# Redesigning a minibinder for a FAS1-like dehydratase domain, one replacement at a time

The target is a FAS1-like dehydratase domain-containing protein from Bacillus vallismortis, possibly one domain of a longer chain. The binder is a 63-residue minibinder. Everything below is computed, structures and binding outcomes alike: none of these proteins has been made or tested.

Target sequence: MKLVPGMKTAPFCIEVTREAVKRFAKCVYFHNDTEDDTIVPPTLPITFWNEVKIDWLSKFSKPVIHGKQSFFYQQPILVGKVYTCTITLKKITEKQGKRGRMLILDHELEGRQGESLHFTSSTTLIVYP

Starting binder sequence: EEEEDSSFMVRLFRNNLRAMARALGEDSEEAAEKVSEAAQKKLLNQKSKEATLDFMKLIEDFQ

The predicted pose of the binder on its target:
Amino acid sequence: MKLVPGMKTAPFCIEVTREAVKRFAKCVYFHNDTEDDTIVPPTLPITFWNEVKIDWLSKFSKPVIHGKQSFFYQQPILVGKVYTCTITLKKITEKQGKRGRMLILDHELEGRQGESLHFTSSTTLIVYP
Amino acid sequence: EEEEDSSFMVRLFRNNLRAMARALGEDSEEAAEKVSEAAQKKLLNQKSKEATLDFMKLIEDFQ
Repeated sequence: MKLVPGMKTAPFCIEVTREAVKRFAKCVYFHNDTEDDTIVPPTLPITFWNEVKIDWLSKFSKPVIHGKQSFFYQQPILVGKVYTCTITLKKITEKQGKRGRMLILDHELEGRQGESLHFTSSTTLIVYP
Repeated sequence: EEEEDSSFMVRLFRNNLRAMARALGEDSEEAAEKVSEAAQKKLLNQKSKEATLDFMKLIEDFQ
């Protein structure tokens, strides 16, 4: 499959359940010391990749490397809410590294309720094709 | 319950947190916990609406 900036998943729904939050919080050592049990790890959107197939990544036979991860919140993610998400391949950079040619793939995940954008998450993945 | 590709990102992220702790000379689960806790507390502070976790230095071609 040819990689083109702008490639995008179909919209997919994420329900933020207490169970899923607790499971992820354990994996990433997140401790909520407040009495507000709707607070989630700020890194939670990483798990949203679990709910969608990324067609342009499935063609690589070599391991994908996680280079960068960022988050931007217009509104916090809350337990009990459902978000409609998409993942877009925003930028492709080709570089020559010591171990051969590499592709740097910048992605953006968006989470919405209706037409309201609640958060985005940027993910840089690196592959040696 | 998760498909192989789905759990992949969480596994990569967790492994990077552990590798960051080792790069600082602390080879334990407690060190990885402290690194992650510090990063996530920074993300929860309202003063920053955006935070970036940068793992590029763990990759030889970016050192």

The starting design sits on the target with two helices and a short strand followed by a tail. Helix 1 lays M9, V10, L12 and F13 over a mostly greasy patch that includes the target's F24, V28, I46 and H66. Helix 2 runs past the target's Y29, F30 and P42. The binder's strand, around A51 to L53, pairs backbone to backbone with the target strand at Q69 and F71, and F55 and M56 continue that pairing at G67. The tail ends with D61 and F62 near the target's K98, M102 and I104.

Each variant is compared with the baseline, meaning the best design so far. A replacement is carried forward only when its variant becomes the new baseline.

## L to Q at position 43, with F to D at position 55

Q: In the baseline, L43 on helix 2 rests against the target's P42 and F71. F55, in the loop after the strand, covers H66 and G67 and shares a backbone H-bond with G67. Does changing both do anything to predicted binding at all?

A: Yes, it is predicted to weaken it, and by a large margin. The model no longer settles on a trustworthy placement for the binder, so there are no new contacts to read. Both replacements swap a greasy side chain for a polar or charged one, which probably suits these surfaces poorly, but this variant can't say which matters more. The baseline stays.

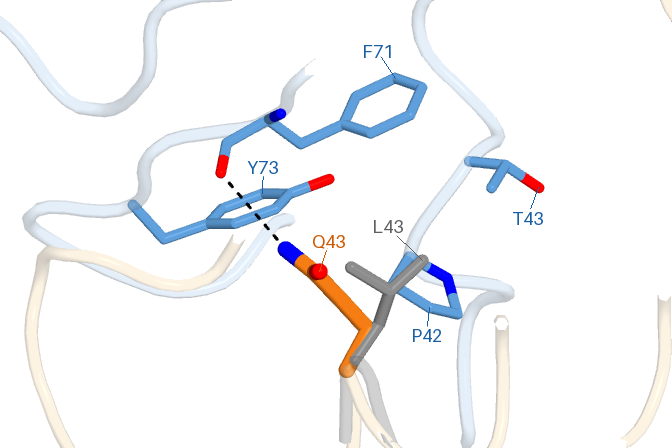
L to Q at position 43 (old side chain gray, new one orange), with the target's P42, T43, F71 and Y73 in blue. These views use one predicted model apiece and draw its polar contacts as dashes; the discussion ignores those that don't recur across predictions.

## F to Q at position 13

Q: F13 sits on helix 1, with its ring against the target's V28, T43, I46 and H66. Is the Q13 variant a stronger or weaker predicted binder than the baseline?

A: Weaker, by a wide margin in the prediction. Again no reliable pose emerges. Glutamine is polar and has no ring, so it is likely a poor replacement in a pocket lined by valine and isoleucine. F13 stays.

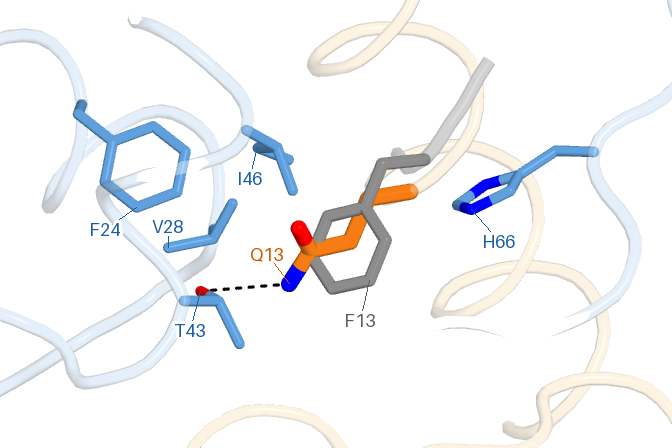
F to Q at position 13, with the target's F24, V28, T43, I46 and H66.

## F to M at position 13

Q: The same phenylalanine, touching the target's V28, T43, I46 and H66, now becomes methionine, which is greasy but not aromatic. Does the variant lose predicted affinity for the target?

A: Yes, affinity is predicted to be lost, and heavily. The binder has no dependable placement here either. Since methionine keeps the hydrophobic character, greasiness alone does not seem to be enough; the flat, rigid ring is probably part of what this pocket needs. F13 stays.

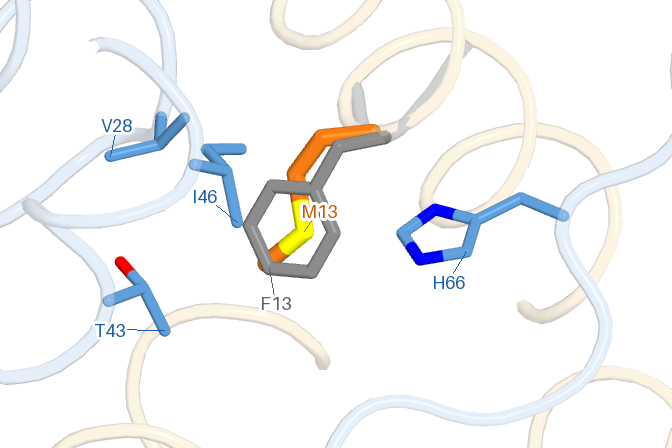
F to M at position 13, with the target's V28, T43, I46 and H66.

## D to N at position 54

Q: D54, on the binder's strand, lies against the target's K68. My supervisor asked me to check this one, so I would be grateful for your help: is the N54 version predicted to be a better binder than the baseline?

A: No, it is predicted to be a much poorer binder, and its pose is lost. Asparagine is close to aspartate in size but carries no negative charge, so losing that charge beside a lysine may be part of the reason. One contact is thin evidence for so large a drop, though. D54 stays.

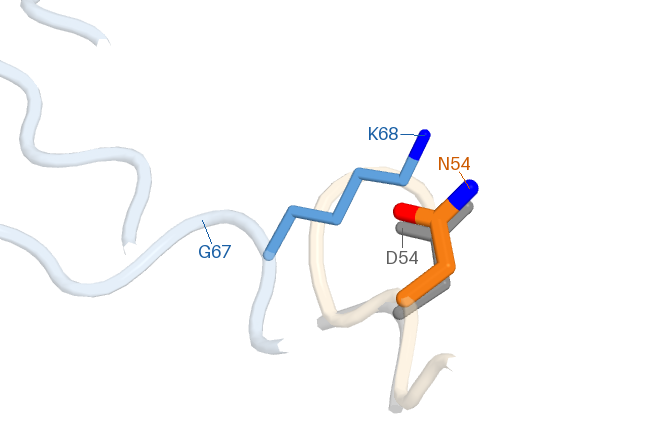
D to N at position 54, with the target's G67 and K68.

## D to E at position 54

Q: Glutamate keeps the negative charge of D54, next to the target's K68, but has a longer side chain. Is this variant predicted to be the better binder?

A: No, it is predicted to be far worse, once more without a pose to rely on. Charge by itself therefore does not rescue the position. The extra length may fit badly in the strand, but the contacts don't settle it. D54 stays.

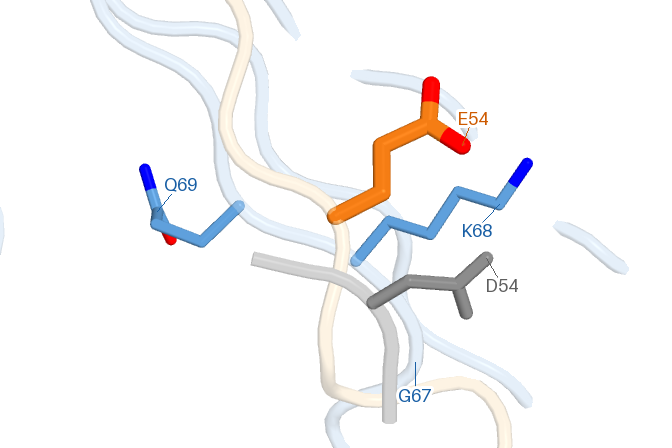
D to E at position 54, the variant laid onto the earlier design's pose, with the target's G67, K68 and Q69.

## F to M at position 8

Q: F8, near the start of helix 1, touches only V64 of the target. With respect to the target, would you kindly let me know whether the M8 variant is predicted to be an improvement on the baseline?

A: Yes, it is predicted to be an improvement, a plain one. The contacts don't explain it: M8 has only a marginal touch on V64, and the binder's K49 lets go of the target's F72. What can be said is that an aromatic ring does not seem to be required here. M8 is carried forward into the new baseline.

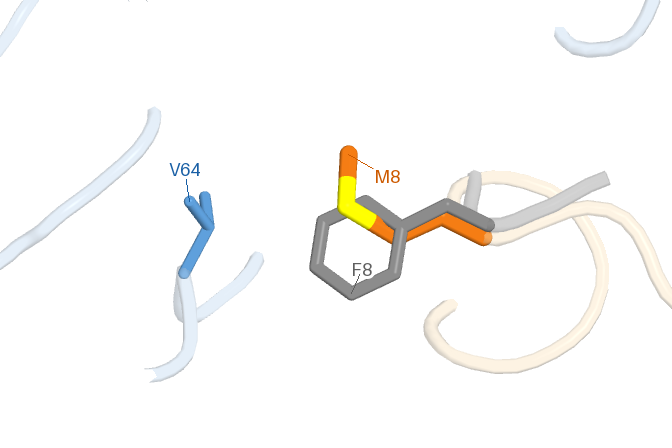
F to M at position 8, with the target's V64.

## E to S at position 50

Q: E50, at the start of the binder's strand, has no steady contact with the target. Does replacing it with serine do anything to predicted binding at all?

A: Not really; the prediction is neutral. S50 now rests on the target's F72, K49 gains a backbone H-bond with Y73, and E37 reaches H31. Against that, R18 loses its H-bond to Y29 and M56 its contact with K68. These gains and losses may simply offset each other. E50 stays in the baseline.

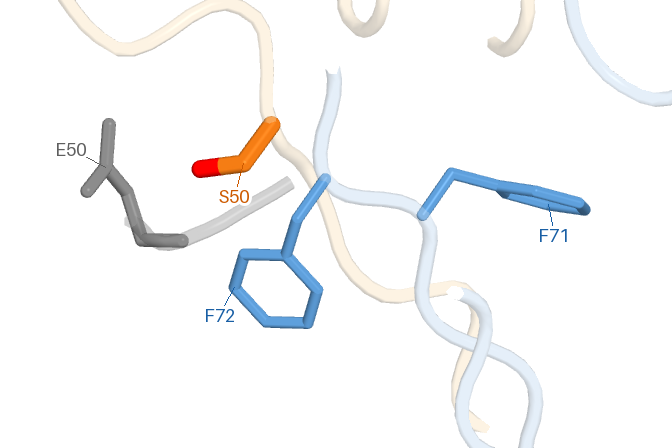
E to S at position 50, the old binder laid onto the new pose, with the target's F71 and F72.

## A to V at position 51, with L to F at position 53

Q: Both residues are on the binder's strand. A51 lies near the target's Q69, S70 and F71 without much of a hold, while L53 shares a backbone H-bond with Q69. Is the double variant a stronger or weaker predicted binder than the baseline?

A: Neither; it is predicted to be about on par. V51 packs against the target's F71 and pairs with its backbone, and F53 keeps its H-bond with Q69 while covering T43 and F71. Elsewhere, T52 loses S70 and M56 loses K68, which may cancel the added greasy contact. Neither replacement is kept.

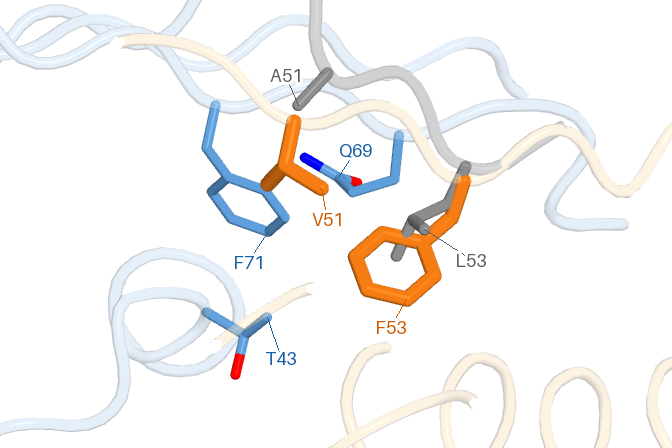
A to V at position 51 and L to F at position 53, with the target's T43, Q69 and F71.

## L to K at position 43

Q: L43 on helix 2 touches the target's P42 and F71, and here it changes alone, to lysine. Does the variant lose predicted affinity for the target?

A: Yes, a great deal of affinity is predicted to be lost, and the binder has no trustworthy pose. A positive charge probably sits badly against a proline and a phenylalanine. L43 stays.

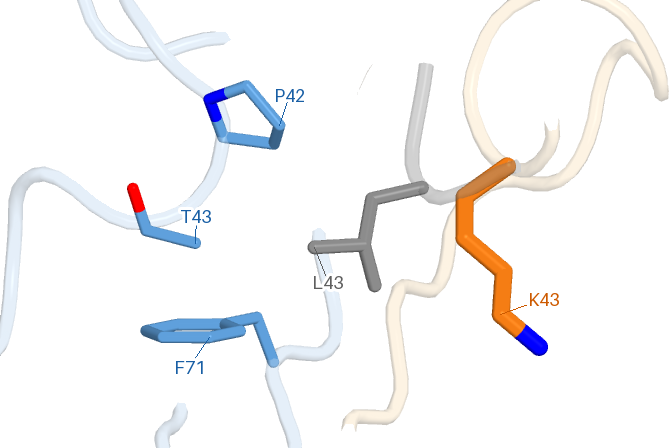
L to K at position 43, with the target's P42, T43 and F71.

## D to S at position 61

Q: D61, in the tail, packs against the target's G97, K98 and M102, and its side chain H-bonds to the backbone of K98 and to Y128. My supervisor would like this one checked too: is the S61 version predicted to be a better binder than the baseline?

A: No, it is predicted to be a far poorer one. S61 keeps no steady contact with the target, although A51 gains a backbone H-bond with F71 and E50 rests on F72. Serine is shorter and uncharged, so it likely can't replace the aspartate's hold. D61 stays.

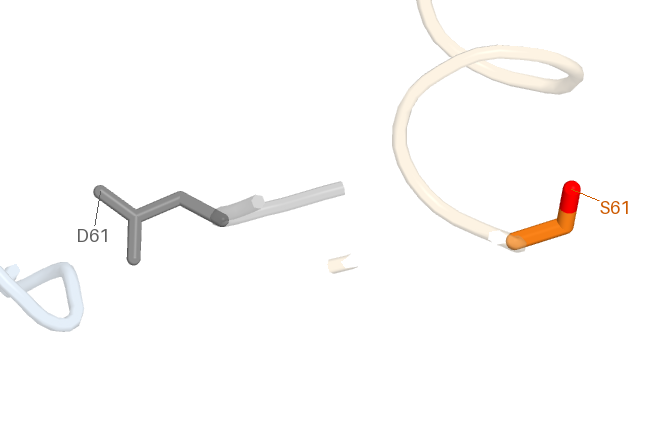
D to S at position 61, the old binder laid onto the new pose; no target residue is close enough to be drawn.

## D to F at position 61

Q: The same aspartate, with its contacts to the target's G97, K98, M102 and Y128, now becomes a large aromatic residue. Is this variant predicted to be the better binder?

A: No, it is predicted to be much worse. F61 finds no steady contact of its own, and nearby I59 comes away from the target's I65. Added greasy bulk does not make up for the lost acid, which suggests that the polar, charged group is what counts here. D61 stays.

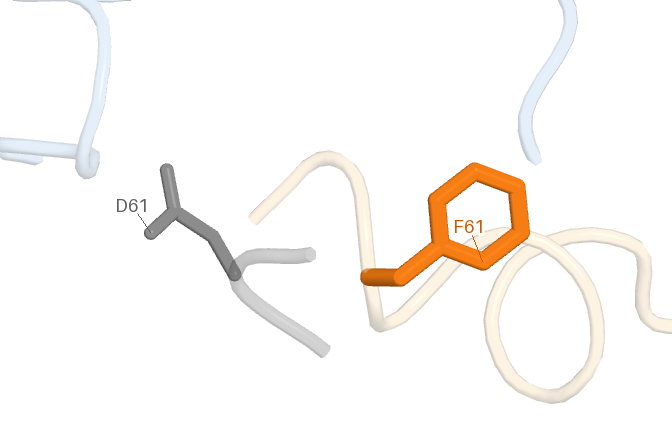
D to F at position 61, the old binder laid onto the new pose; no target residue is close enough to be drawn.

## L to W at position 43, with D to W at position 54

Q: L43 touches the target's P42 and F71, and D54 lies against K68. Both become tryptophan. Would you kindly let me know whether this variant is predicted to be an improvement on the baseline?

A: No, it is predicted to be a large step backward, with no dependable pose. Two bulky side chains arrive at once and D54's charge disappears. Either could be enough to cause the drop, and this variant can't separate them. Both original residues stay.

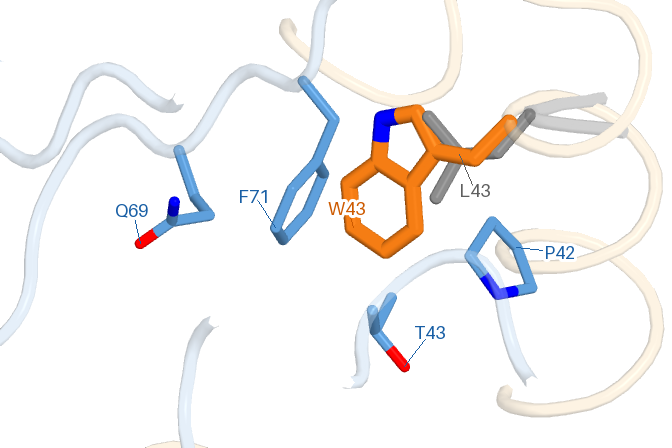
L to W at position 43, with the target's P42, T43, Q69 and F71.

## S to V at position 48

Q: S48, in the loop between helix 2 and the strand, makes no steady contact with the target. Does valine here do anything to predicted binding at all?

A: Yes, it is predicted to weaken it severely. The contacts don't explain why: V48 grazes Y73, and K49, E50 and A51 all gain contacts with the target strand, while only M56's contact with K68 goes missing. The cause may lie within the binder itself, but that is a guess. S48 stays.

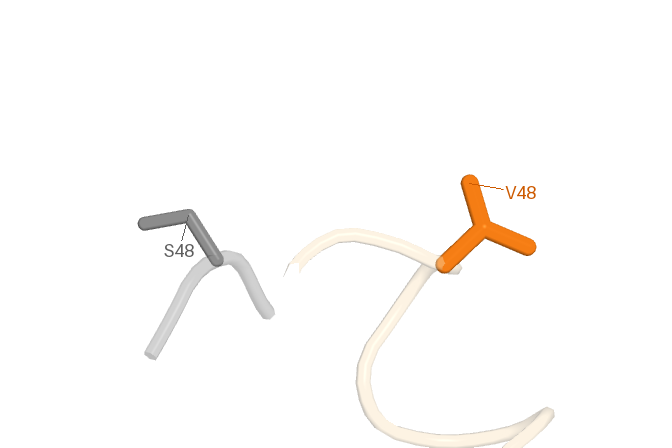
S to V at position 48, the old binder laid onto the new pose; no target residue is close enough to be drawn.

## F to A at position 62

Q: F62, next to last in the chain, packs on the target's M102 and I104. Is the A62 variant a stronger or weaker predicted binder than the baseline?

A: Weaker, and by a lot, in the prediction. A62 has no steady contact, and neighbouring D61 loses its hold on G97 and K98. Alanine is probably too small to cover this greasy patch. F62 stays.

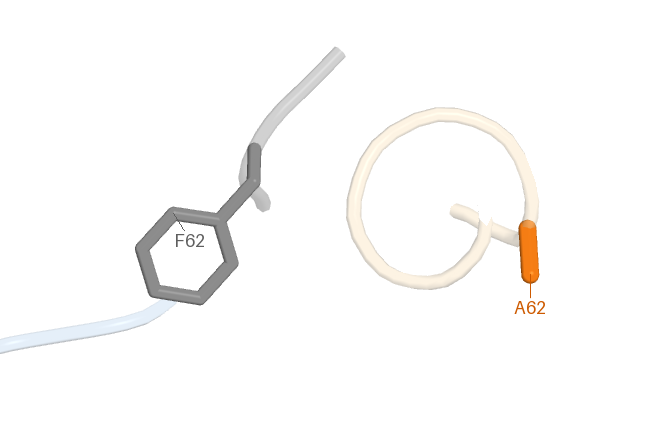
F to A at position 62, the old binder laid onto the new pose; no target residue is close enough to be drawn.

## Q to L at position 40, with E to S at position 50

Q: Q40, on helix 2, H-bonds to the backbone of the target's V28 and packs on F30 and P42. E50 has no steady contact. Does the double variant lose predicted affinity for the target?

A: No, it is predicted to gain affinity, and by a large margin. L40 packs on P42 and T43, S50 rests on F72, and L43 shifts from F71 to Y73. Because S50 alone is predicted neutral against this same baseline, the gain depends on L40, either by itself or in combination with S50. A greasy side chain probably suits the proline well enough to outweigh the lost H-bond. Both replacements are carried forward.

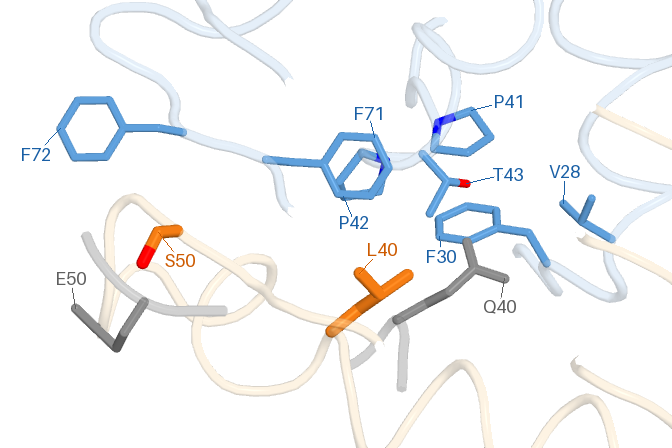
Q to L at position 40 and E to S at position 50, with the target's V28, F30, P41, P42, T43, F71 and F72.

## F to E at position 55

Q: F55 covers the target's H66 and G67 and shares a backbone H-bond with G67. It now changes alone, to glutamate. My supervisor asks once more: is this version predicted to be a better binder than the baseline?

A: No, it is predicted to be a far poorer one, and the pose falls apart. A charged, flexible side chain is likely a poor substitute for a ring lying over H66 and G67. F55 stays.

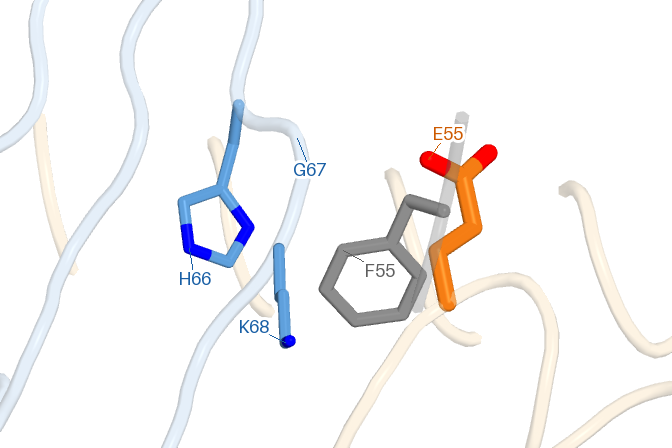
F to E at position 55, with the target's H66, G67 and K68.

## A to V at position 51, with L to F at position 53, on the newer baseline

Q: This strand pair returns, now alongside M8, L40 and S50. A51 and L53 hold backbone H-bonds with the target's F71 and Q69. Is the double variant predicted to be the better binder this time?

A: No, it is predicted to be worse, by a plain margin. Both backbone H-bonds survive, V51 packs on F71, and F53 covers T43 and F71, so the contacts don't explain the loss. The pair is roughly neutral on the earlier baseline, so its effect seems to depend on the surrounding residues. A51 and L53 stay.

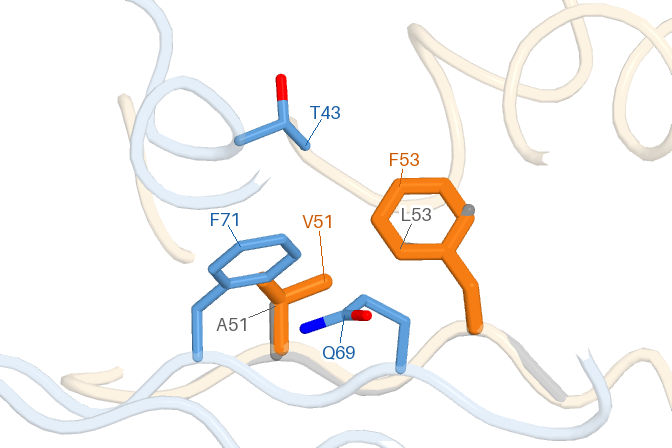
A to V at position 51 and L to F at position 53, with the target's T43, Q69 and F71.

## The design that comes out on top

The best design is the starting binder with three replacements: F to M at position 8, Q to L at position 40 and E to S at position 50. It is predicted to bind far better than the starting design.

Final binder sequence: EEEEDSSMMVRLFRNNLRAMARALGEDSEEAAEKVSEAALKKLLNQKSKSATLDFMKLIEDFQ

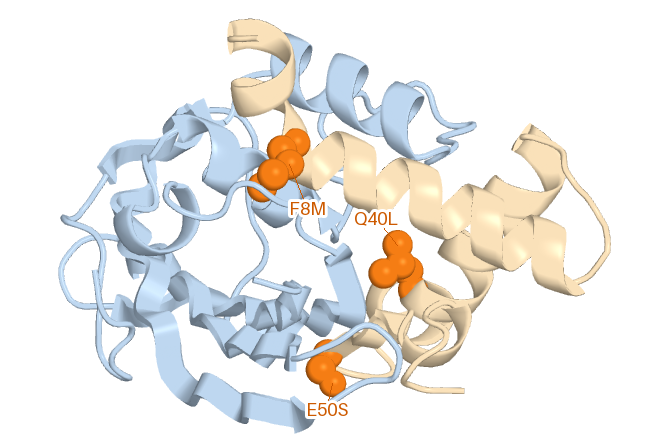
The whole final complex, with the target in pale blue, the binder in pale orange, and the side chains that differ from the start as orange spheres.

## What this target wants from a binder

The predictions favor a binder that covers the target's greasy surfaces precisely. Position 13 wants phenylalanine: polar glutamine and greasy methionine both fail there. Position 43 favors leucine over lysine; glutamine and tryptophan also do badly, but only alongside a second replacement. Position 40, facing P42 and T43, appears to favor leucine over glutamine, although that rests on a pair in which serine at position 50 is neutral alone.

Along the strand and the loop after it, backbone pairing with the target's G67, Q69 and F71 runs through the final design. Position 55 favors phenylalanine, and acids look like something to avoid there. Position 54, beside K68, favors aspartate specifically, since neither asparagine nor glutamate will do. Bulkier residues at 51 and 53 bring contacts but no predicted benefit.

In the tail, position 61 wants an aspartate to hold K98 and Y128, and position 62 wants a large greasy side chain, not alanine, over M102 and I104. Position 8 is more forgiving, with methionine preferred to phenylalanine. Position 48 is a caution: valine does harm there although serine barely meets the target, so a residue without contacts isn't necessarily free to change.